Minibinder variants against the bacterial transcription repressor NadR

Target sequence, NadR: MTAKERREKILEILKAAKEPISGSELAKIFGVTRQIIVQDIAILRAKGSRIISTPQGYIVDLVREGTKKRVFAVKHGYERTEEELNLIVDNGGKVLDVIVEHPYYGELKGLLMLSSRYDVAKFMEVIKKEKAALLSSLTGGVHLHTVEAESDEALDRIEKALRDRGFLIEE

Starting binder sequence: GMTKKEKVEEMKREVQRAIREIPDPEAAVDRIKEILERIAGEDIELRLYAFALFINAVFELDNQ

Backbone model:
């Protein structure tokens, strides 16, 4: 097995893994020293692989290719914020951002990257802790979300859910 | 290195400095966004704090 072939297989193993894999475990799998695995990881990182080192080993931070994105225009009061975000993530969406058009400053965009109810709860906790008003309060509750999902069908499902609950701005 | 709490405090200091020192509000908003993104890096929790502090800064500038 060439070093190039070994590195390709390391990346495949890390991409398939649900948990970090240690350098020692990789060394055993390939019959090489741990130092060789460390060098392989460094080379993979230099070539653009998003490999994260943790105390328990290596993981890959995957950006899913072939996902779909759609921008939803929504309106709601502050009290419905968690409900809206949970509706999106429960239907397979990842909330990438929030966008508000400010009358003076133009487009104001915050990156959220919320994939789960846990992520939404953390967001709500930080907003409450910092006593942040939502940007949408400047527009009477109007804002945009860029949502990422596995397919247009998933985005259609999310759109229907938002519409059925009265969040979606039509027109 | 710096703890998350220390980074949040650095964010707050740098936001206030930008508000105080940049007379053009549009330039201040752009600079604040850049500073907050830089300090937060790839850390999800710090990005949420950066977002919250960005919102607060926009409201502060809007009320000047």
């Amino acid at each position: 097995m060439t070093a190039k072939e070994r590195r390709e297989k390391i990346l495949e193993i890390l991409k398939a893994a649900k948990e970090p894999i240690s350098g020692s475990e990789l060394a055993k799998i390939f019959g090489v020293t741990r130092q060789i695995i460390v060098q392989d990881i460094a080379i993979l990182r230099a070539k653009g692989s998003r490999i994260i080192s943790t105390p328990q080993g290596y993981i890959v931070d995957l950006v899913r290719e072939g996902t779909k994105k759609r921008v939803f225009a929504v309106k709601h009061g502050y009290e419905r914020t968690e409900e809206e975000l949970n509706l999106i993530v429960d239907n397979g969406g990842k909330v990438l951002d929030v966008i508000v058009e400010h009358p003076y400053y133009g487009e104001l965009k915050g990156l959220l990257m919320l994939s789960s109810r846990y992520d939404v709860a953390k967001f709500m906790e930080v907003i409450k802790k910092e006593k942040a008003a939502l940007l949408s309060s400047l527009t009477g509750g109007v804002h945009l979300h860029t949502v990422e999902a596995e397919s247009d069908e998933a985005l259609d499902r999310i759109e229907k859910a938002l519409r059925d609950r009265g969040f979606l701005i039509e027109e | 290195g710096m703890t998350k709490k220390e980074k949040v405090e650095e964010m707050k200091r740098e936001v206030q400095r930008a508000i105080r020192e940049i007379p053009d509000p549009e330039a201040a908003v752009d600079r604040i966004k850049e500073i907050l993104e830089r300090i937060a890096g790839e850390d999800i929790e710090l990005r949420l704090y950066a977002f919250a502090l960005f919102i607060n800064a926009v409201f502060e500038l809007d009320n000047q």

The site on NadR combines strands, which include V98 and the run from E107 to L111, with helices that carry K122, F123, V126, E130, L135 and L138. Loops add H102, Y105 and L112 to L114. Much of this surface is hydrophobic, with charged side chains alongside. The starting binder meets it mainly through helix 3, while helix 2 touches target Y105 and K12 in helix 1 forms a salt bridge with target E130. The binder is 64 residues long, so every higher residue number here belongs to the target.

All structures are predictions, and every statement about binding is inferred from them rather than measured. Each design adds one mutation to the baseline, which is the best design up to that point and is initially the starting binder.

Design 1. F51A removes a helix 3 ring that lies against target V98, G110, L112 and F123. The predicted effect is negative, and F51 stays. The variant cannot be placed on the target with confidence, so its contacts are unknown. Alanine probably leaves empty a hydrophobic space that the ring fills between the target's strands and helix.

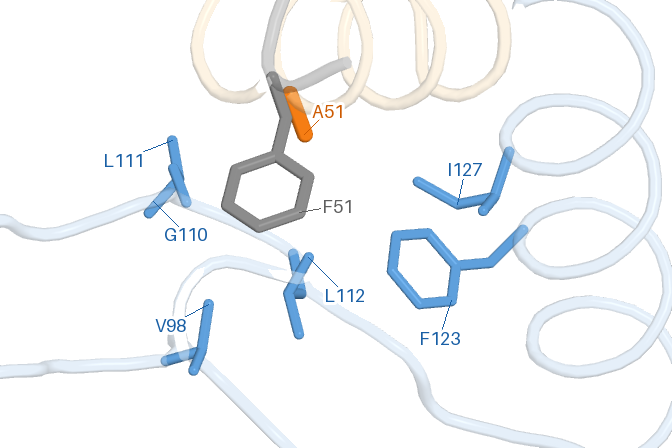
Binder mutation F51A near target V98, G110, L112 and F123, with the old side chain in gray, the new one in orange and target residues in blue. Only one of the repeated predictions is pictured each time, with dashes for its possible hydrogen bonds; only those that persist from model to model count as bonds in the text.

Design 2. E45D shortens the helix 3 glutamate that rests against target K122 and forms a salt bridge with it. This design scores below the baseline and is set aside. No reliable binding geometry emerges. Since aspartate keeps the charge, the likely problem is its shorter reach toward the lysine.

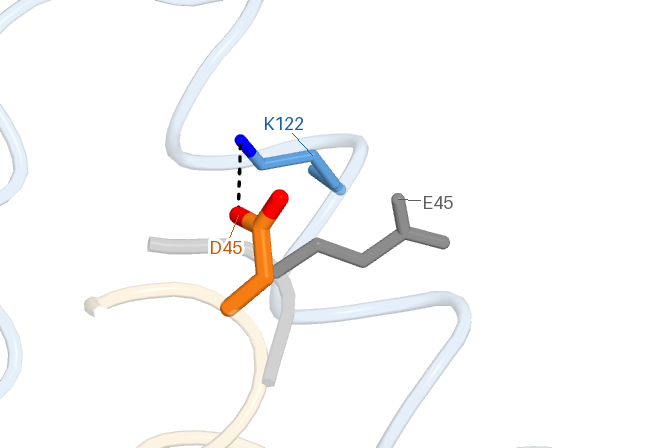
Binder mutation E45D beside target K122.

Design 3. F59L puts a leucine late in helix 3, where the phenylalanine touches target A133 and L138. Predicted binding is about the same, so the baseline stands. Leucine keeps these contacts, and binder I55 also reaches A133. An aromatic ring appears unnecessary here.

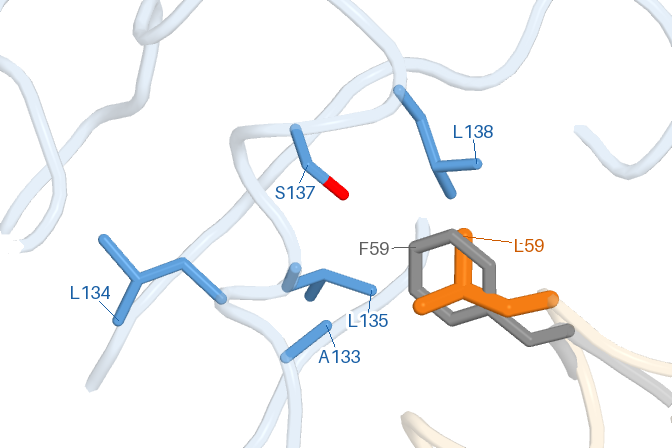
Binder mutation F59L with target A133, L134 and L138.

Design 4. A52I enlarges a small helix 3 residue that sits against target E130. The calculation has no clear preference, and A52 is retained. Isoleucine adds contacts with F123, V126 and A132, but among several shifts nearby, binder F51 loses F123 and L48 loses K122. The gains and losses may cancel.

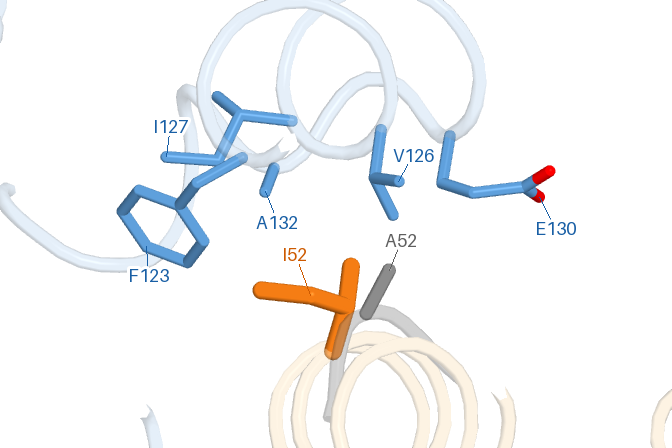
Binder mutation A52I among target F123, V126, E130 and A132.

Design 5. V58M places a long, flexible side chain where the helix 3 valine meets target Y105 and L108. The result is a poorer predicted binder, and the mutation is dropped. Its placement on the target is too uncertain to read contacts from. Methionine may need more room than this spot offers.

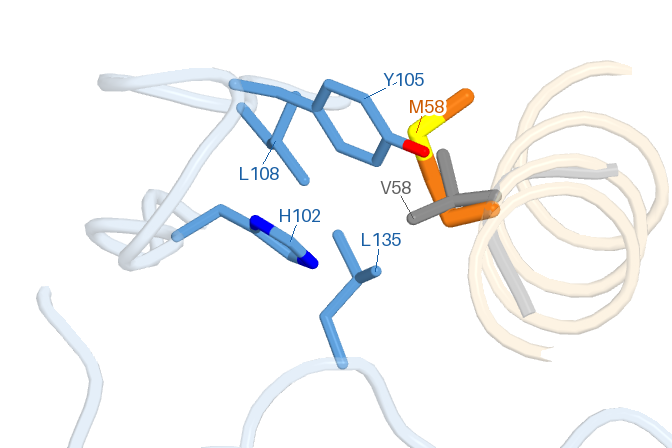
Binder mutation V58M, overlaid on the earlier design's pose, with target H102, Y105, L108 and L135.

Design 6. F54L exchanges the helix 3 ring that touches target L108 for a smaller aliphatic side chain. The predicted effect is large and positive, and this design becomes the baseline. Leucine still touches L108, while its neighbors rearrange: binder V58 gains H102 and L138, F51 gains K109 and loses F123, and F59 loses A133. A plausible reading is that less bulk at position 54 lets the helix settle better against the target strand.

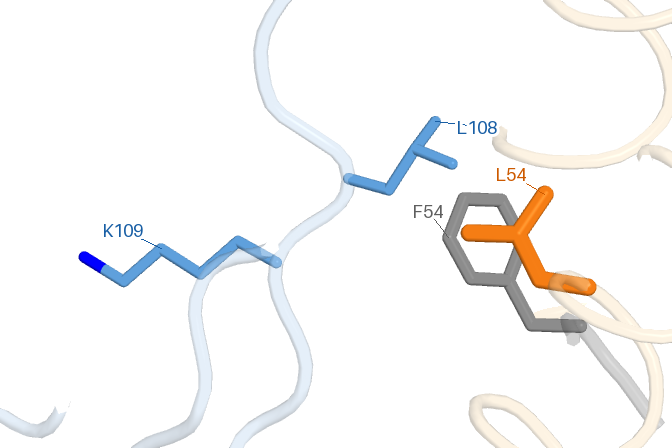
Binder mutation F54L next to target L108 and K109.

Design 7. F59R introduces a positive charge where the phenylalanine now contacts target L134 and L138. The design scores about level with the baseline and is not carried forward. Arginine lies along S137 and L138, and binder F51 and I55 both trade L135 for L134. Together with F59L, this suggests a tolerant position, perhaps open enough for a charged tip to reach solvent.

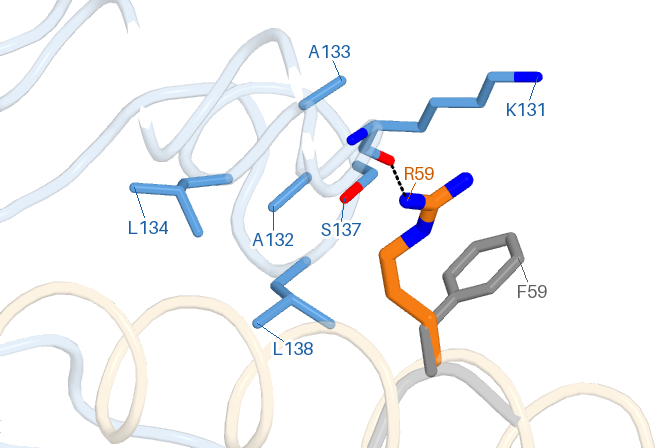
Binder mutation F59R near target L134, S137 and L138.

Design 8. I55L moves the branch point of a helix 3 side chain that nestles among target L108, L135 and L138. The predicted effect is neutral, and I55 remains. Leucine holds on to L135 alone. The contacts do not explain why losing the others costs so little.

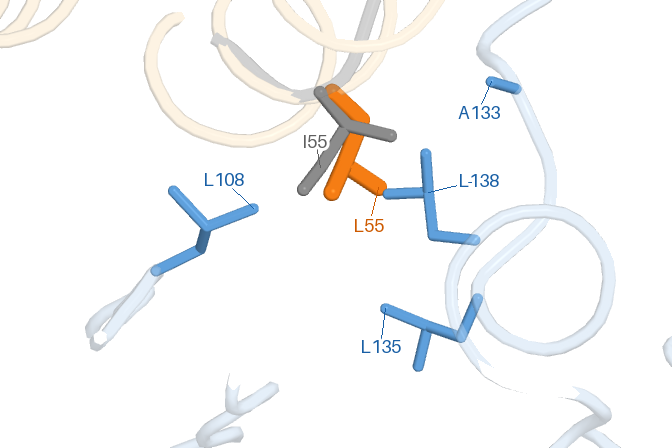
Binder mutation I55L among target L108, L135 and L138.

Design 9. E45S replaces the glutamate paired with target K122 by a small, uncharged residue. The mutation is computed to be unfavorable and is discarded. Serine makes no consistent contact with the target. As with aspartate, the result suggests that this position benefits from a negative charge on a side chain long enough to meet the lysine.

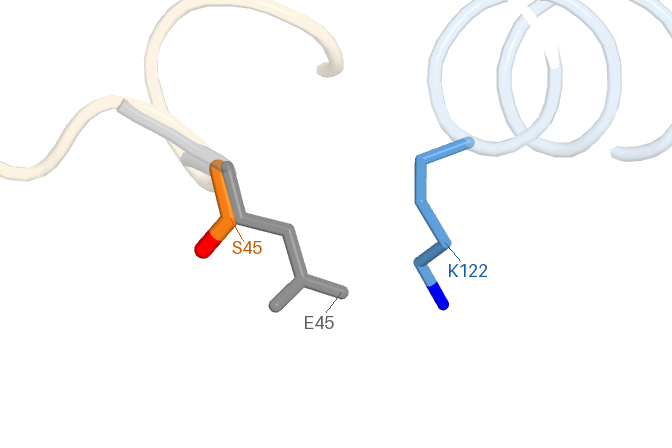
Binder mutation E45S with target K122.

Design 10. Y49F takes the hydroxyl off a helix 3 tyrosine that leans on target V126 and E130. This design scores far below the baseline, so the tyrosine is kept. Phenylalanine touches the same residues, leaving the drop unexplained by contacts. The hydroxyl may suit the charged surroundings: it hydrogen bonds to target K129 in the starting design, although that bond is not seen in the current baseline.

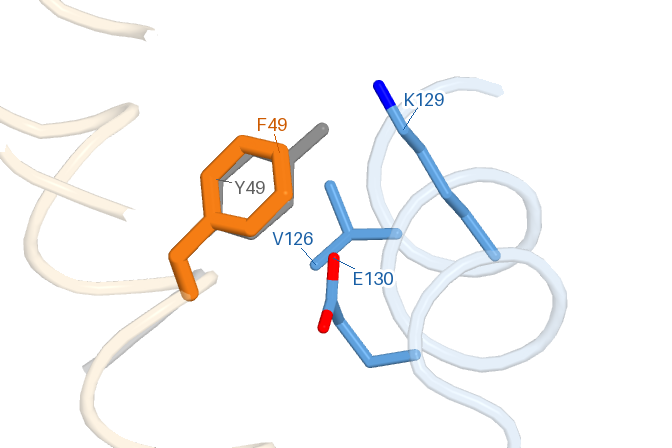
Binder mutation Y49F beside target V126, K129 and E130.

Design 11. E45F puts an aromatic ring in place of the glutamate that bridges to target K122. The calculation strongly disfavors it, and E45 stays. The salt bridge is gone, and the ring only grazes V126. It probably leaves a large hydrophobic group exposed, with little packing to make up for the lost charge pair.

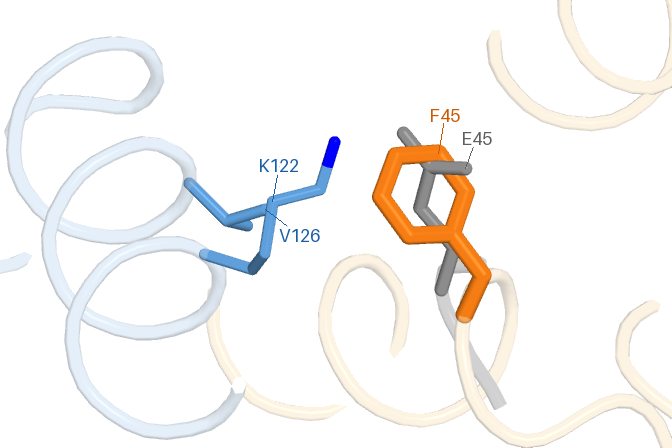
Binder mutation E45F near target K122 and V126.

Design 12. N56K changes a helix 3 asparagine that hydrogen bonds to the backbone of target E130 and touches A132. Predicted binding hardly moves, and the baseline is unchanged. Lysine makes only glancing contact with E130. The hydrogen bond may contribute little overall, or attraction between the lysine and that glutamate may offset its loss.

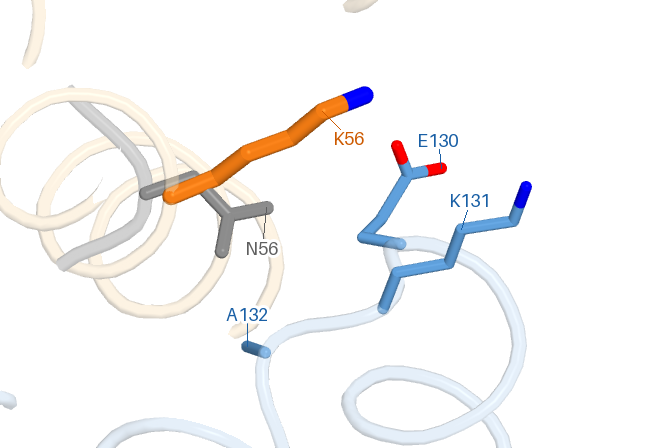
Binder mutation N56K with target E130, K131 and A132.

Design 13. V58L adds a carbon to the valine, which in this baseline is surrounded by target H102, Y105, L108 and L138. The variant is a much poorer predicted binder and is not kept. Although larger, leucine loses H102 and L138 and retains only Y105 and L108. Taken with V58M, this points to a snug site that suits the compact shape of valine.

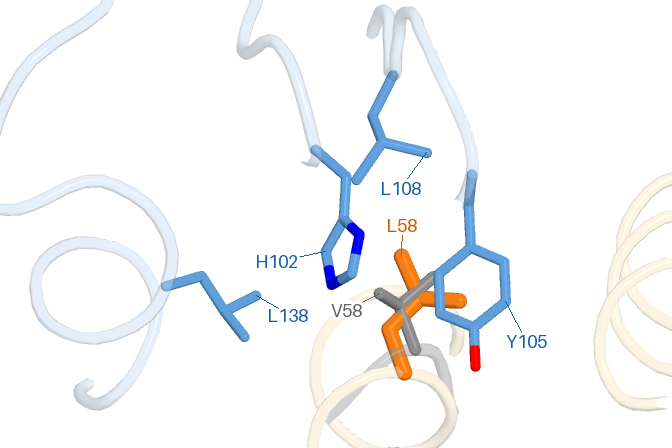
Binder mutation V58L among target H102, Y105, L108 and L138.

Design 14. R47H substitutes histidine for a helix 3 arginine that lies against target L111. The mutation is favored by the calculation and joins F54L in the baseline. Histidine touches the same leucine, so the contacts offer no clear cause. A compact, mostly neutral ring may suit this hydrophobic neighbor better than a long, charged chain.

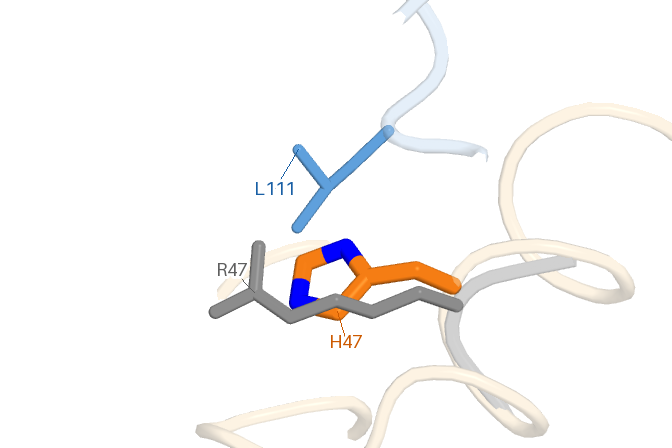
Binder mutation R47H beside target L111.

Design 15. L48F enlarges a helix 3 residue in contact with target L112, F123 and V126. This design scores above the baseline and replaces it. The ring keeps those partners and extends to L114 and K122, while binder F51 regains F123. Phenylalanine seems to fill the hydrophobic space between the target's loop and helix more completely than leucine does.

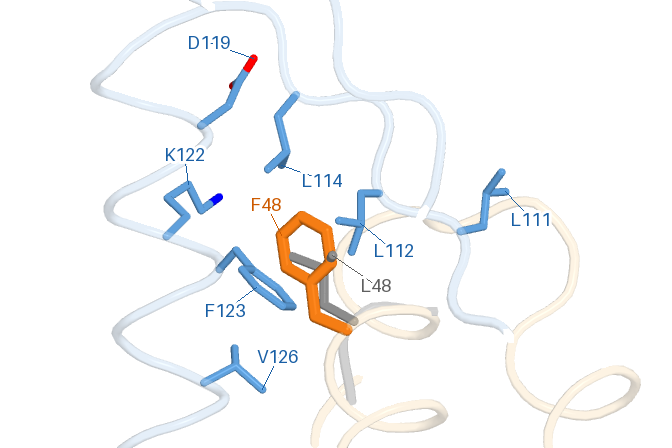
Binder mutation L48F with target L112, L114, K122, F123 and V126.

Design 16. D62M replaces an aspartate near the end of helix 3 that hydrogen bonds to target H102. The two designs are comparable predicted binders, and D62 is retained. Methionine rests against H102 and L138, while binder V58 loses contact with H102. The new nonpolar packing appears to be worth about as much as the interactions it displaces.

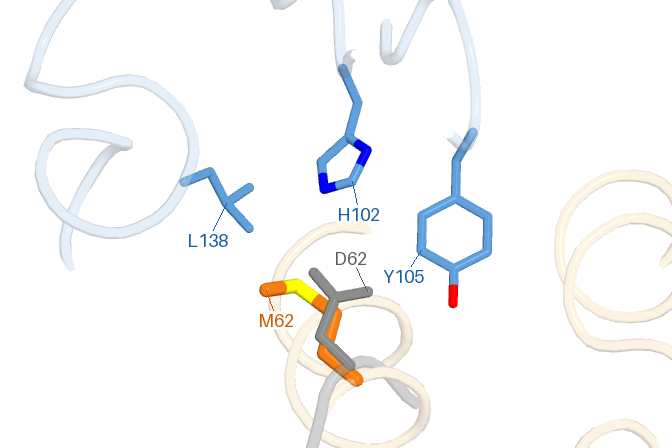
Binder mutation D62M near target H102, Y105 and L138.

Design 17. V29S puts a small polar residue in helix 2, where the valine touches target Y105. The mutation is computed to be roughly neutral and is not adopted. Serine still meets Y105, which also gains a contact from binder L61 and a hydrogen bond from D62, while V58 loses L138. These adjustments may compensate for the smaller side chain.

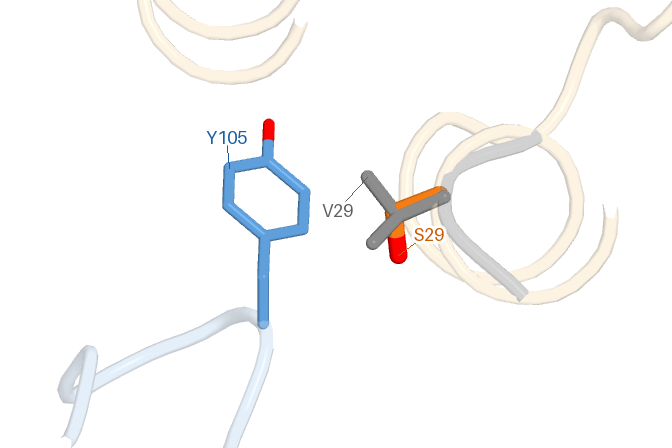
Binder mutation V29S beside target Y105, with the old binder overlaid on the new pose.

Design 18. I44L alters the branching of a residue early in helix 3 that contacts target L111 and M113. There is no appreciable predicted effect, and the baseline holds. Leucine keeps both partners and adds L112. Either aliphatic side chain seems to cover this patch adequately.

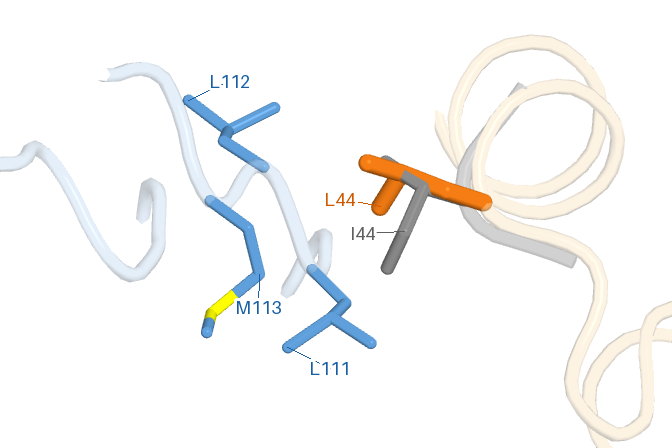
Binder mutation I44L with target L111, L112 and M113.

The best of the series is design 15, which carries R47H, L48F and F54L. It is a far better predicted binder than the starting design, and its interface is modelled with confidence.

Final binder sequence: GMTKKEKVEEMKREVQRAIREIPDPEAAVDRIKEILERIAGEDIELHFYAFALLINAVFELDNQ

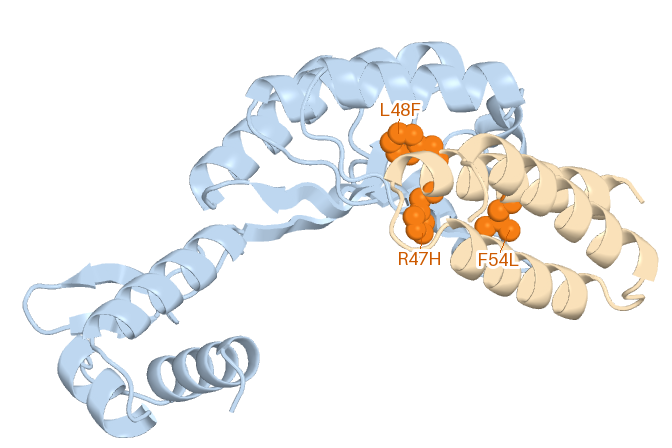
The whole final complex, with NadR in pale blue, the binder in pale orange and the side chains that differ from the start as orange spheres.

Against this site on NadR, the predictions favor a helix whose hydrophobic side chains are sized position by position. Large rings are preferred at binder positions 48 and 51, where F48 spans target L112, L114, F123 and V126, and F51 lies between the strands and F123. Smaller residues are preferred around target L108: leucine is strongly favored over phenylalanine at 54, and valine over leucine or methionine at 58. Beside this core, the predictions favor glutamate at 45 to pair with target K122, histidine over arginine at 47 against L111, and tyrosine at 49 against V126 and E130.

Binder positions 29, 44, 52, 55, 56, 59 and 62 accept the substitutions tried with little predicted change, even where contacts are added. The changes to avoid, according to the calculation, are cutting F51 down to alanine, lengthening V58, removing the hydroxyl of Y49, and shortening or neutralizing E45.